The target is a bacterial protein annotated as the cytotoxic translational repressor of a toxin-antitoxin stability system. The binder is a nanobody, numbered sequentially along its chain.

Target sequence: MQSSRRVLFTQEFKRNIKNLAKKYRSIRADLTPYITQLENGELPGDQIPGIEQHVYKVRVPNQSAGKGKRGGFRMIYYLKLKEEIILLSMYSKTIKTDISIEEITQIIKNNS

Starting nanobody: QVQLVESGGGLVQTGDSLRLSCAASGRTSSIRYMGWFRQAPGKERELVAAINLRGGSTYYADFAKGRFTISRDNAKNMLYLRMSSLKPEDTAVYYCAALTRNIDPDDAEWYQYWGQGTQVTVSS

Predicted structure:
Amino acid sequence: MQSSRRVLFTQEFKRNIKNLAKKYRSIRADLTPYITQLENGELPGDQIPGIEQHVYKVRVPNQSAGKGKRGGFRMIYYLKLKEEIILLSMYSKTIKTDISIEEITQIIKNNS
Amino acid sequence: QVQLVESGGGLVQTGDSLRLSCAASGRTSSIRYMGWFRQAPGKERELVAAINLRGGSTYYADFAKGRFTISRDNAKNMLYLRMSSLKPEDTAVYYCAALTRNIDPDDAEWYQYWGQGTQVTVSS
Repeated sequence: MQSSRRVLFTQEFKRNIKNLAKKYRSIRADLTPYITQLENGELPGDQIPGIEQHVYKVRVPNQSAGKGKRGGFRMIYYLKLKEEIILLSMYSKTIKTDISIEEITQIIKNNS
Repeated sequence: QVQLVESGGGLVQTGDSLRLSCAASGRTSSIRYMGWFRQAPGKERELVAAINLRGGSTYYADFAKGRFTISRDNAKNMLYLRMSSLKPEDTAVYYCAALTRNIDPDDAEWYQYWGQGTQVTVSS
């Protein structure tokens, strides 16, 4: 049996989830399939170009708001080690258009 | 499929020690972390301590460091929380919980199984 990958959360991600959950009660259920994929060795979403680290953005449905992947959430994560994923940030497309490379880099630095 | 039963709570005085116990039964092979959470009146449930059942790594809230110790007895499927130097602000219902995912163990909303809770009251 293969070891599952560990999925850790930055303080920024923890704050994002806590705040989003106030409006979108199903957010953890919406994330669960993607966290399962990560634990199993998959890398859902698309790699973000222009960053040294292997950083990905994945589209997550927002069931509480009736939004599919296009209009739901974005989850940003990076593959820190073969066996370790770090969830960096999460936001609703309704509230935030996109996350910048500068923001991502700062989150990584703050969680070193 | 997993049942958790806490015991060991009670009324104690400031400075006392207390050990909480949690018996786990059922299909426990899926559990990756076990943890203790607490909830005081009017506050959200918060992590006290967690332990990774595969590697034994432990995680503590800042208020627990140096005063509380989480441990387990795998042969008995028991989880313990030894609390020392208790303060009135430690007064809360303490819950045993189990997390079946290999994720950060400090967010209560990810835990799938919970005990009924045991009251700890620390008088001045």

The site takes in the target's loop residues S4 and R5, a strand from R6 to F9, and the helical residues K14, R28, A29, T32, I35, T36 and E39. The nanobody reaches it mainly through CDR3, its third binding loop. Nothing here has been assayed: the structures and all effects on binding are a model's predictions.

Each design is compared with the parent, the best design so far. Edits always belong to the binder, and the residues they touch belong to the target.

What does R101S do in CDR3, where the arginine hydrogen-bonds to target T36 and lies against E39 in a salt bridge? The design ranks worse. Serine only grazes I35 and E39, probably because it lacks the reach and charge to replace those bonds.

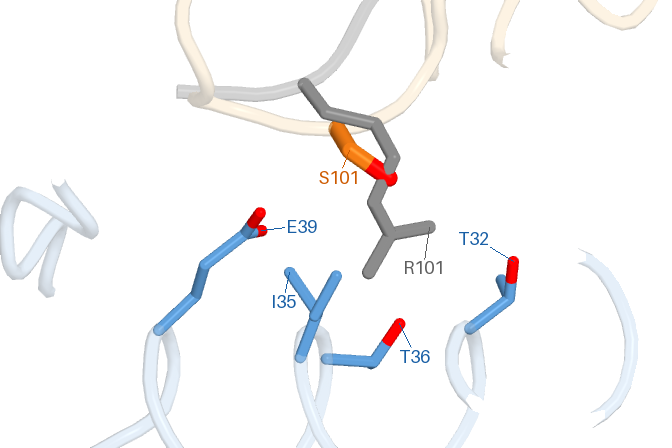
R101S beside target T32, I35, T36 and E39, with the old side chain gray, the new one orange and the target's residues blue. Dashes in these pictures mark polar contacts in a single prediction; the text goes by what most predictions agree on, which may be fewer bonds.

What about R101K+D104N+D106L+E109Q? Besides R101's bonds, this involves D104, which pairs backbones with target V7 and rests on F9, the salt bridges from D104 and D106 to K14, and E109's contact with R28. The design is far less likely to bind, by the model. It has no reliable pose. Removing so much negative charge opposite a lysine and an arginine may be costly, but no edit can be singled out.

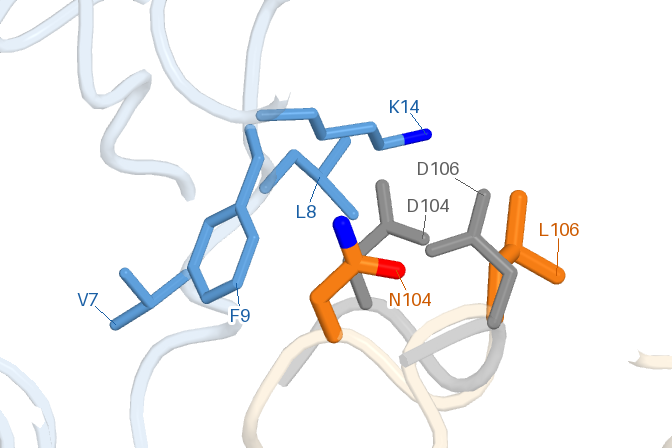
D104N and D106L overlaid on the parent's pose, near target V7, L8, F9 and K14.

How does Y33L+N52S+Y59F+W110Y fare? Binder Y33 and Y59 brush target R6, N52 has no lasting contact, and W110 lies against F9, R28, L31 and I35. The calculation strongly disfavors it. No dependable pose emerges. Tyrosine may cover that largely hydrophobic patch less well than tryptophan, though the other edits could also contribute.

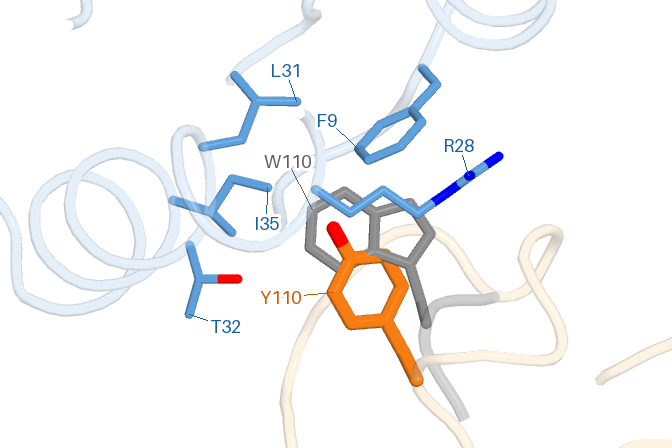
W110Y among target F9, R28, L31, T32 and I35.

What follows from Y33D+G55T+N102D+D106E? Binder Y33 skims target R6, G55 sits clear, and D106 bridges to K14. N102 rests on R6, pairs backbones with V7 and makes a backbone hydrogen bond to E39. This design ranks worse. The pose shifts: D102 now bonds to K14, E106 holds nothing steadily, and D104 loses V7 and K14. The added acid may pull the loop out of register with the target strand.

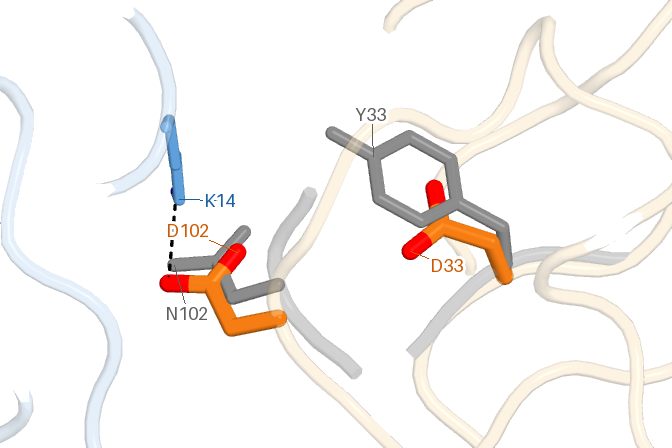
N102D and Y33D with target K14, the old binder overlaid on the new pose.

Does D107N matter, given the aspartate's salt bridge to target R28? By the model, the design is less likely to bind. N107 makes no stable contact, and binder E109 picks up a salt bridge to R28. Since asparagine is nearly the same shape, the missing charge is the likely cause.

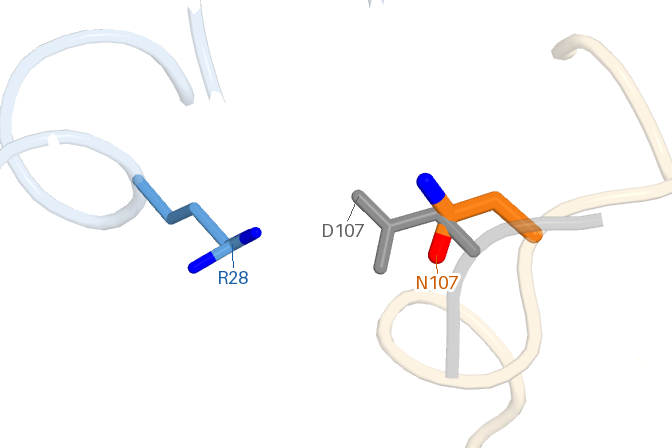
D107N beside target R28.

What happens with L53R, at a CDR2 position with no regular target contact? The design ranks about level with the parent, which stays. The arginine finds no partner either, so the interface probably feels little of the edit.

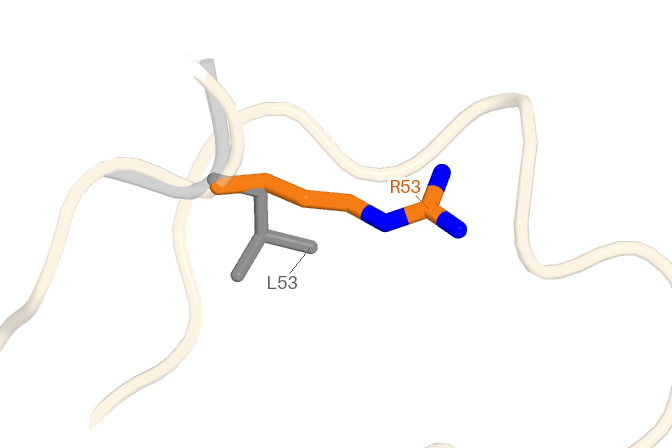
L53R, with no target residue near enough to draw.

How does D104T fare, replacing the aspartate that pairs with target V7, rests on F9 and bridges to K14? It is favored by the calculation and becomes the parent. Threonine gives up the salt bridge, keeps the V7 and F9 contacts, and adds a hydrogen bond to F9's backbone. A small, branched side chain with a hydroxyl seems to suit this strand edge, while binder D106 still supplies a charge for K14.

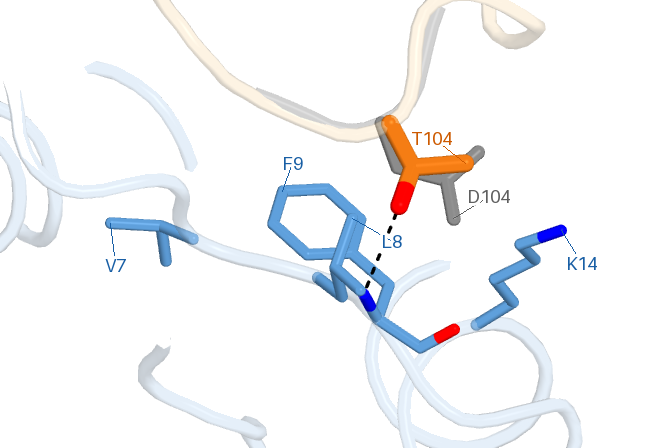
D104T beside target V7, L8, F9 and K14.

What does N102D do alone, where asparagine contacts target R6, V7 and E39? The design ranks worse. Aspartate keeps those same contacts, so they do not explain the result. One possibility is that a negative charge sits poorly near E39.

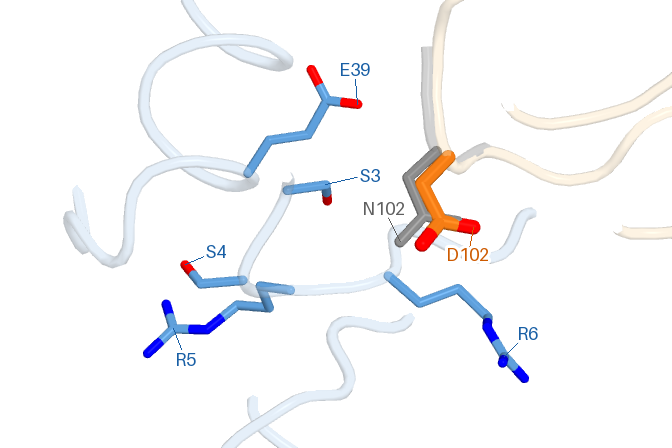
N102D near target S3, S4, R5, R6 and E39.

What comes of R32Q+Y59L+R101W+T104S? Binder R32 hydrogen-bonds to target S4, Y59 grazes R6, R101 holds T36 and E39, and T104 binds along V7 and F9. The calculation disfavors the design. It docks differently, with Q32 bonding to E39, S104 to K14, and W101 covering F9, R28, L31 and I35. That is the patch binder W110 occupies in the parent, so a second tryptophan may compete for it.

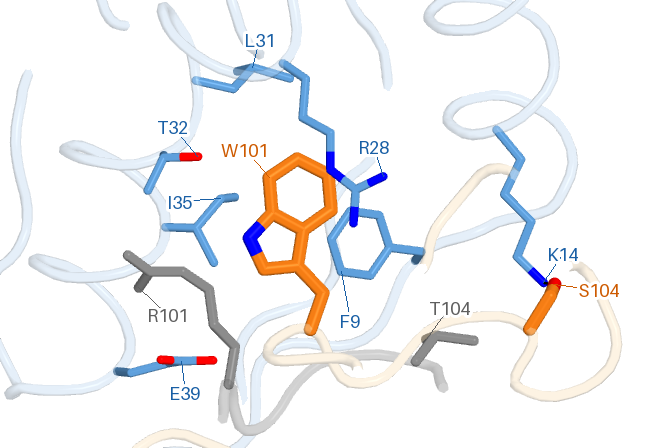
R101W and T104S with target F9, K14, R28, L31, I35 and E39.

And R101Y+T104S+D106Y+W110R? These replace the binder's links to target T36 and E39, to the strand, to K14 and to the patch around F9. The design ranks far worse. The model cannot place it with confidence. An arginine facing hydrophobic residues and R28 is a plausible liability, as are the removed salt bridges, but their effects cannot be separated.

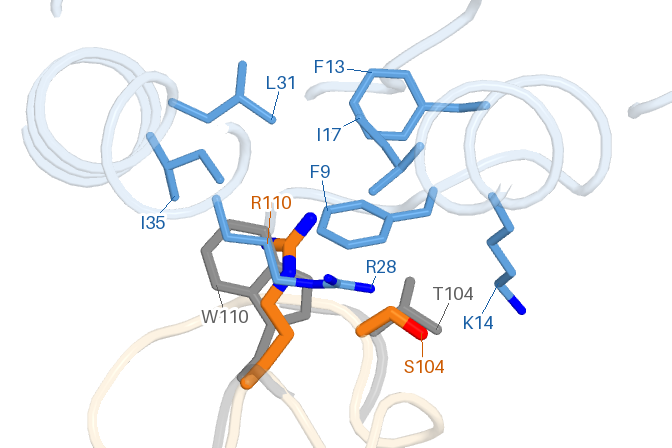
W110R and T104S overlaid on the parent's pose, near target F9, K14, R28, L31 and I35.

What does E109Y do, where the glutamate leans on target R28? This design is more likely to bind, by the model, and the edit is carried forward. Tyrosine lies against R28 and A29 and hydrogen-bonds to A29's backbone. Binder D107 also settles against R28, though W110 loses touch with L31. The ring probably gives the arginine a broader surface, while D107 continues to balance its charge.

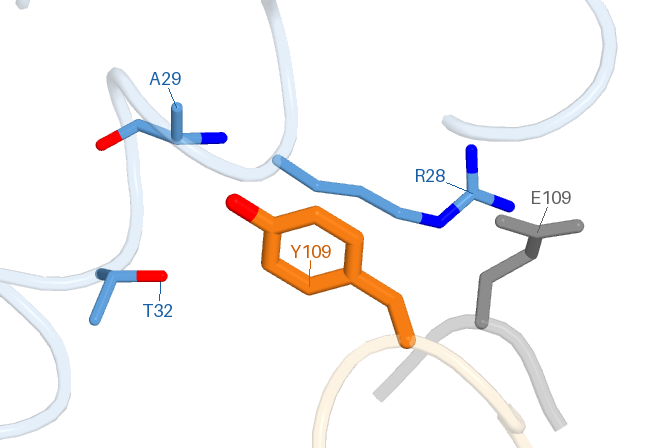
E109Y beside target R28, A29 and T32.

How does R101S+N102R+I103L+Y109S compare? Binder R101 holds target T36 and E39, N102 contacts S4, R6, V7 and E39, I103 touches F9 and E39, and Y109 covers R28 and A29. It is strongly disfavored by the calculation. Its pose is too uncertain to read. R101S has already cost something alone, and removing the tyrosine ring or placing arginine near target R6 may add to the loss.

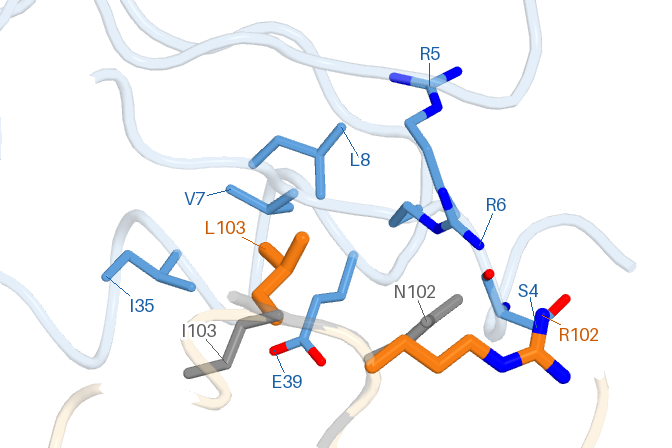
N102R and I103L overlaid on the parent's pose, near target S4 through L8, I35 and E39.

What about R32Y+R101K+T104V+Y109E? Binder R32 only skirts target S4, while R101 bonds to T36 and E39, T104 to V7 and F9, and Y109 to A29 beside R28. By the model, the design is much less likely to bind. No trustworthy pose results. Valine lacks threonine's hydroxyl, lysine offers fewer hydrogen-bonding options than arginine, and Y109E reverses an earlier gain, so several causes are plausible.

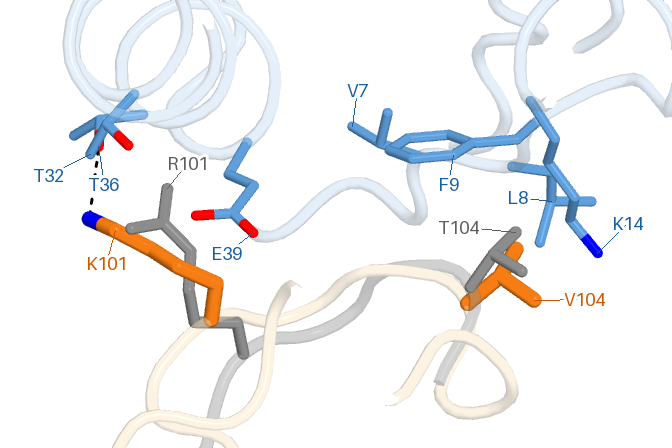
R101K and T104V with target V7, F9, K14, T36 and E39.

How does D107N fare in this parent, where the aspartate both rests on target R28 and forms a salt bridge with it? It ranks worse here too. Asparagine scarcely reaches R28, binder Y109 slips off A29, and W110 trades a hydrogen bond to T32 for simple packing. The salt bridge may help position its neighbors as well.

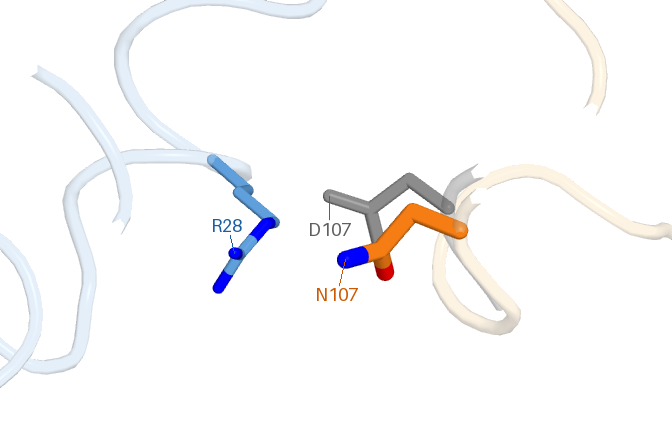
D107N next to target R28.

What does N52Y change in CDR2, where asparagine has no consistent target contact? The calculation rates it about equal to the parent, and it is not kept. Tyrosine settles on target R6, and binder Y59 gains a hydrogen bond to that arginine. New contacts need not bring a predicted gain.

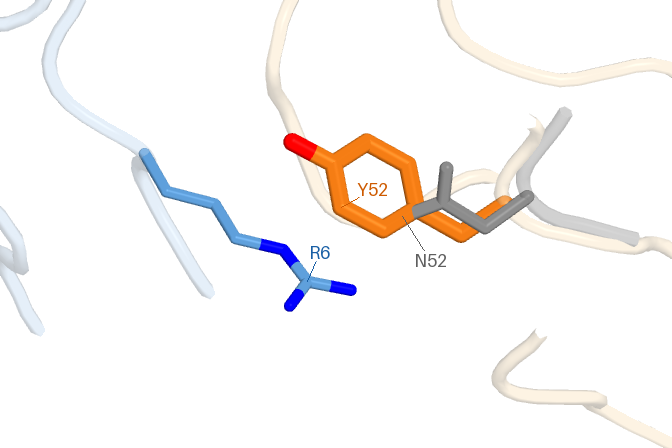
N52Y beside target R6.

What happens with I31F+N52Y+L53R+G55D, at CDR1 and CDR2 positions that all lack a stable hold on the target? The design ranks better and becomes the parent. Y52 rests on target R6 and binder Y33 gains a hydrogen bond to it, while I103 leaves E39 and Y109 stops packing on A29. F31, R53 and D55 make no lasting contact. N52Y and L53R each made little difference alone, so the combination may act through loop shape, but the contacts do not settle which edits matter.

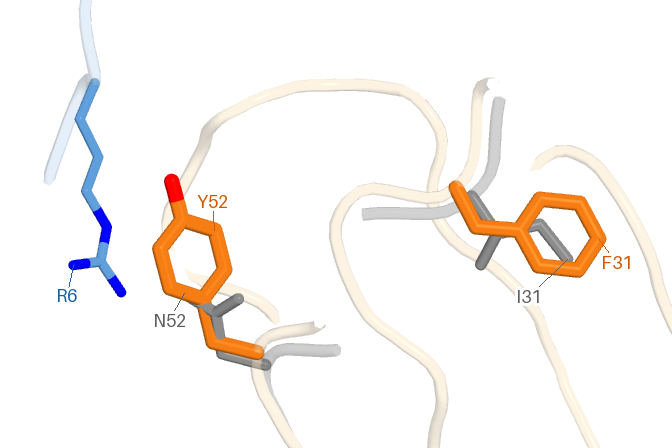
N52Y and I31F, with target R6.

What does N102L do, where asparagine now hydrogen-bonds to target S4 and its backbone, alongside contacts with R6, V7 and E39? The calculation heavily disfavors it. Leucine packs against S4, R5 and R6 and keeps the backbone bonds to V7 and E39, but the hydrogen bonds to S4 disappear, as does binder Y33's to R6. Taken with N102D, this suggests the position needs a side chain that is polar but uncharged.

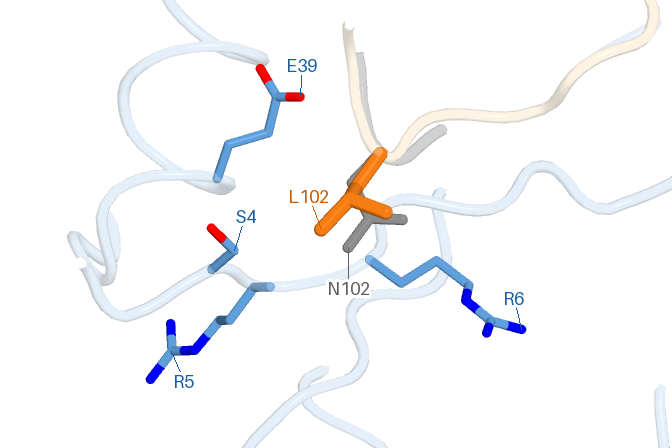
N102L beside target S4, R5, R6 and E39.

The best design overall carries I31F+N52Y+L53R+G55D+D104T+E109Y. It ranks far better than the starting nanobody, and its interface is predicted with confidence.

Final nanobody: QVQLVESGGGLVQTGDSLRLSCAASGRTSSFRYMGWFRQAPGKERELVAAIYRRDGSTYYADFAKGRFTISRDNAKNMLYLRMSSLKPEDTAVYYCAALTRNITPDDAYWYQYWGQGTQVTVSS

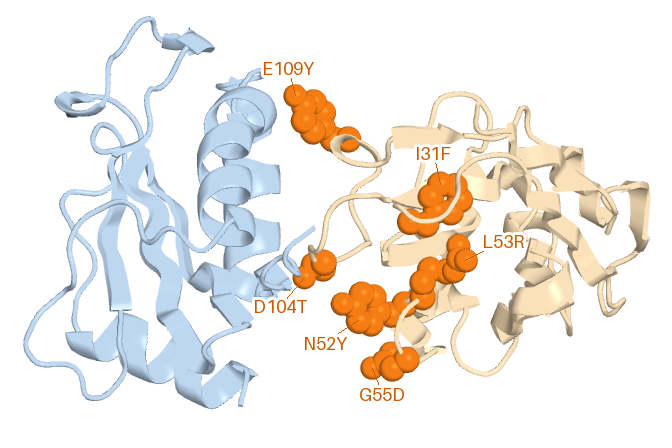
The final complex, with the target pale blue, the binder pale orange and the side chains that differ from the start as orange spheres.

For this target, the predictions favor a CDR3 that runs along the exposed strand, pairing backbones with target V7. Binder position 102 does best with asparagine, which bonds to target S4, and 104 with threonine, whose hydroxyl can reach the backbone of F9. Hydrophobic I103 and the large ring of W110 cover target F9, with W110 extending to R28 and I35, although neither is edited alone.

Around this core, the predictions favor arginine at binder 101 for target T36 and E39, aspartate at 107 for R28, and tyrosine at 109 for R28 and A29. Binder D106 pairs with target K14, and Y33 and Y52 meet R6, but their individual value is less certain.

The edits to avoid, by the model, are shrinking R101 to serine, neutralizing D107, and making position 102 acidic or hydrophobic. Every design that changes several CDR3 residues at once also ranks worse. Charge is best judged position by position, since the calculation favors keeping the acid at 107 while replacing those at 104 and 109 with side chains that pack and hydrogen-bond to the target's backbone.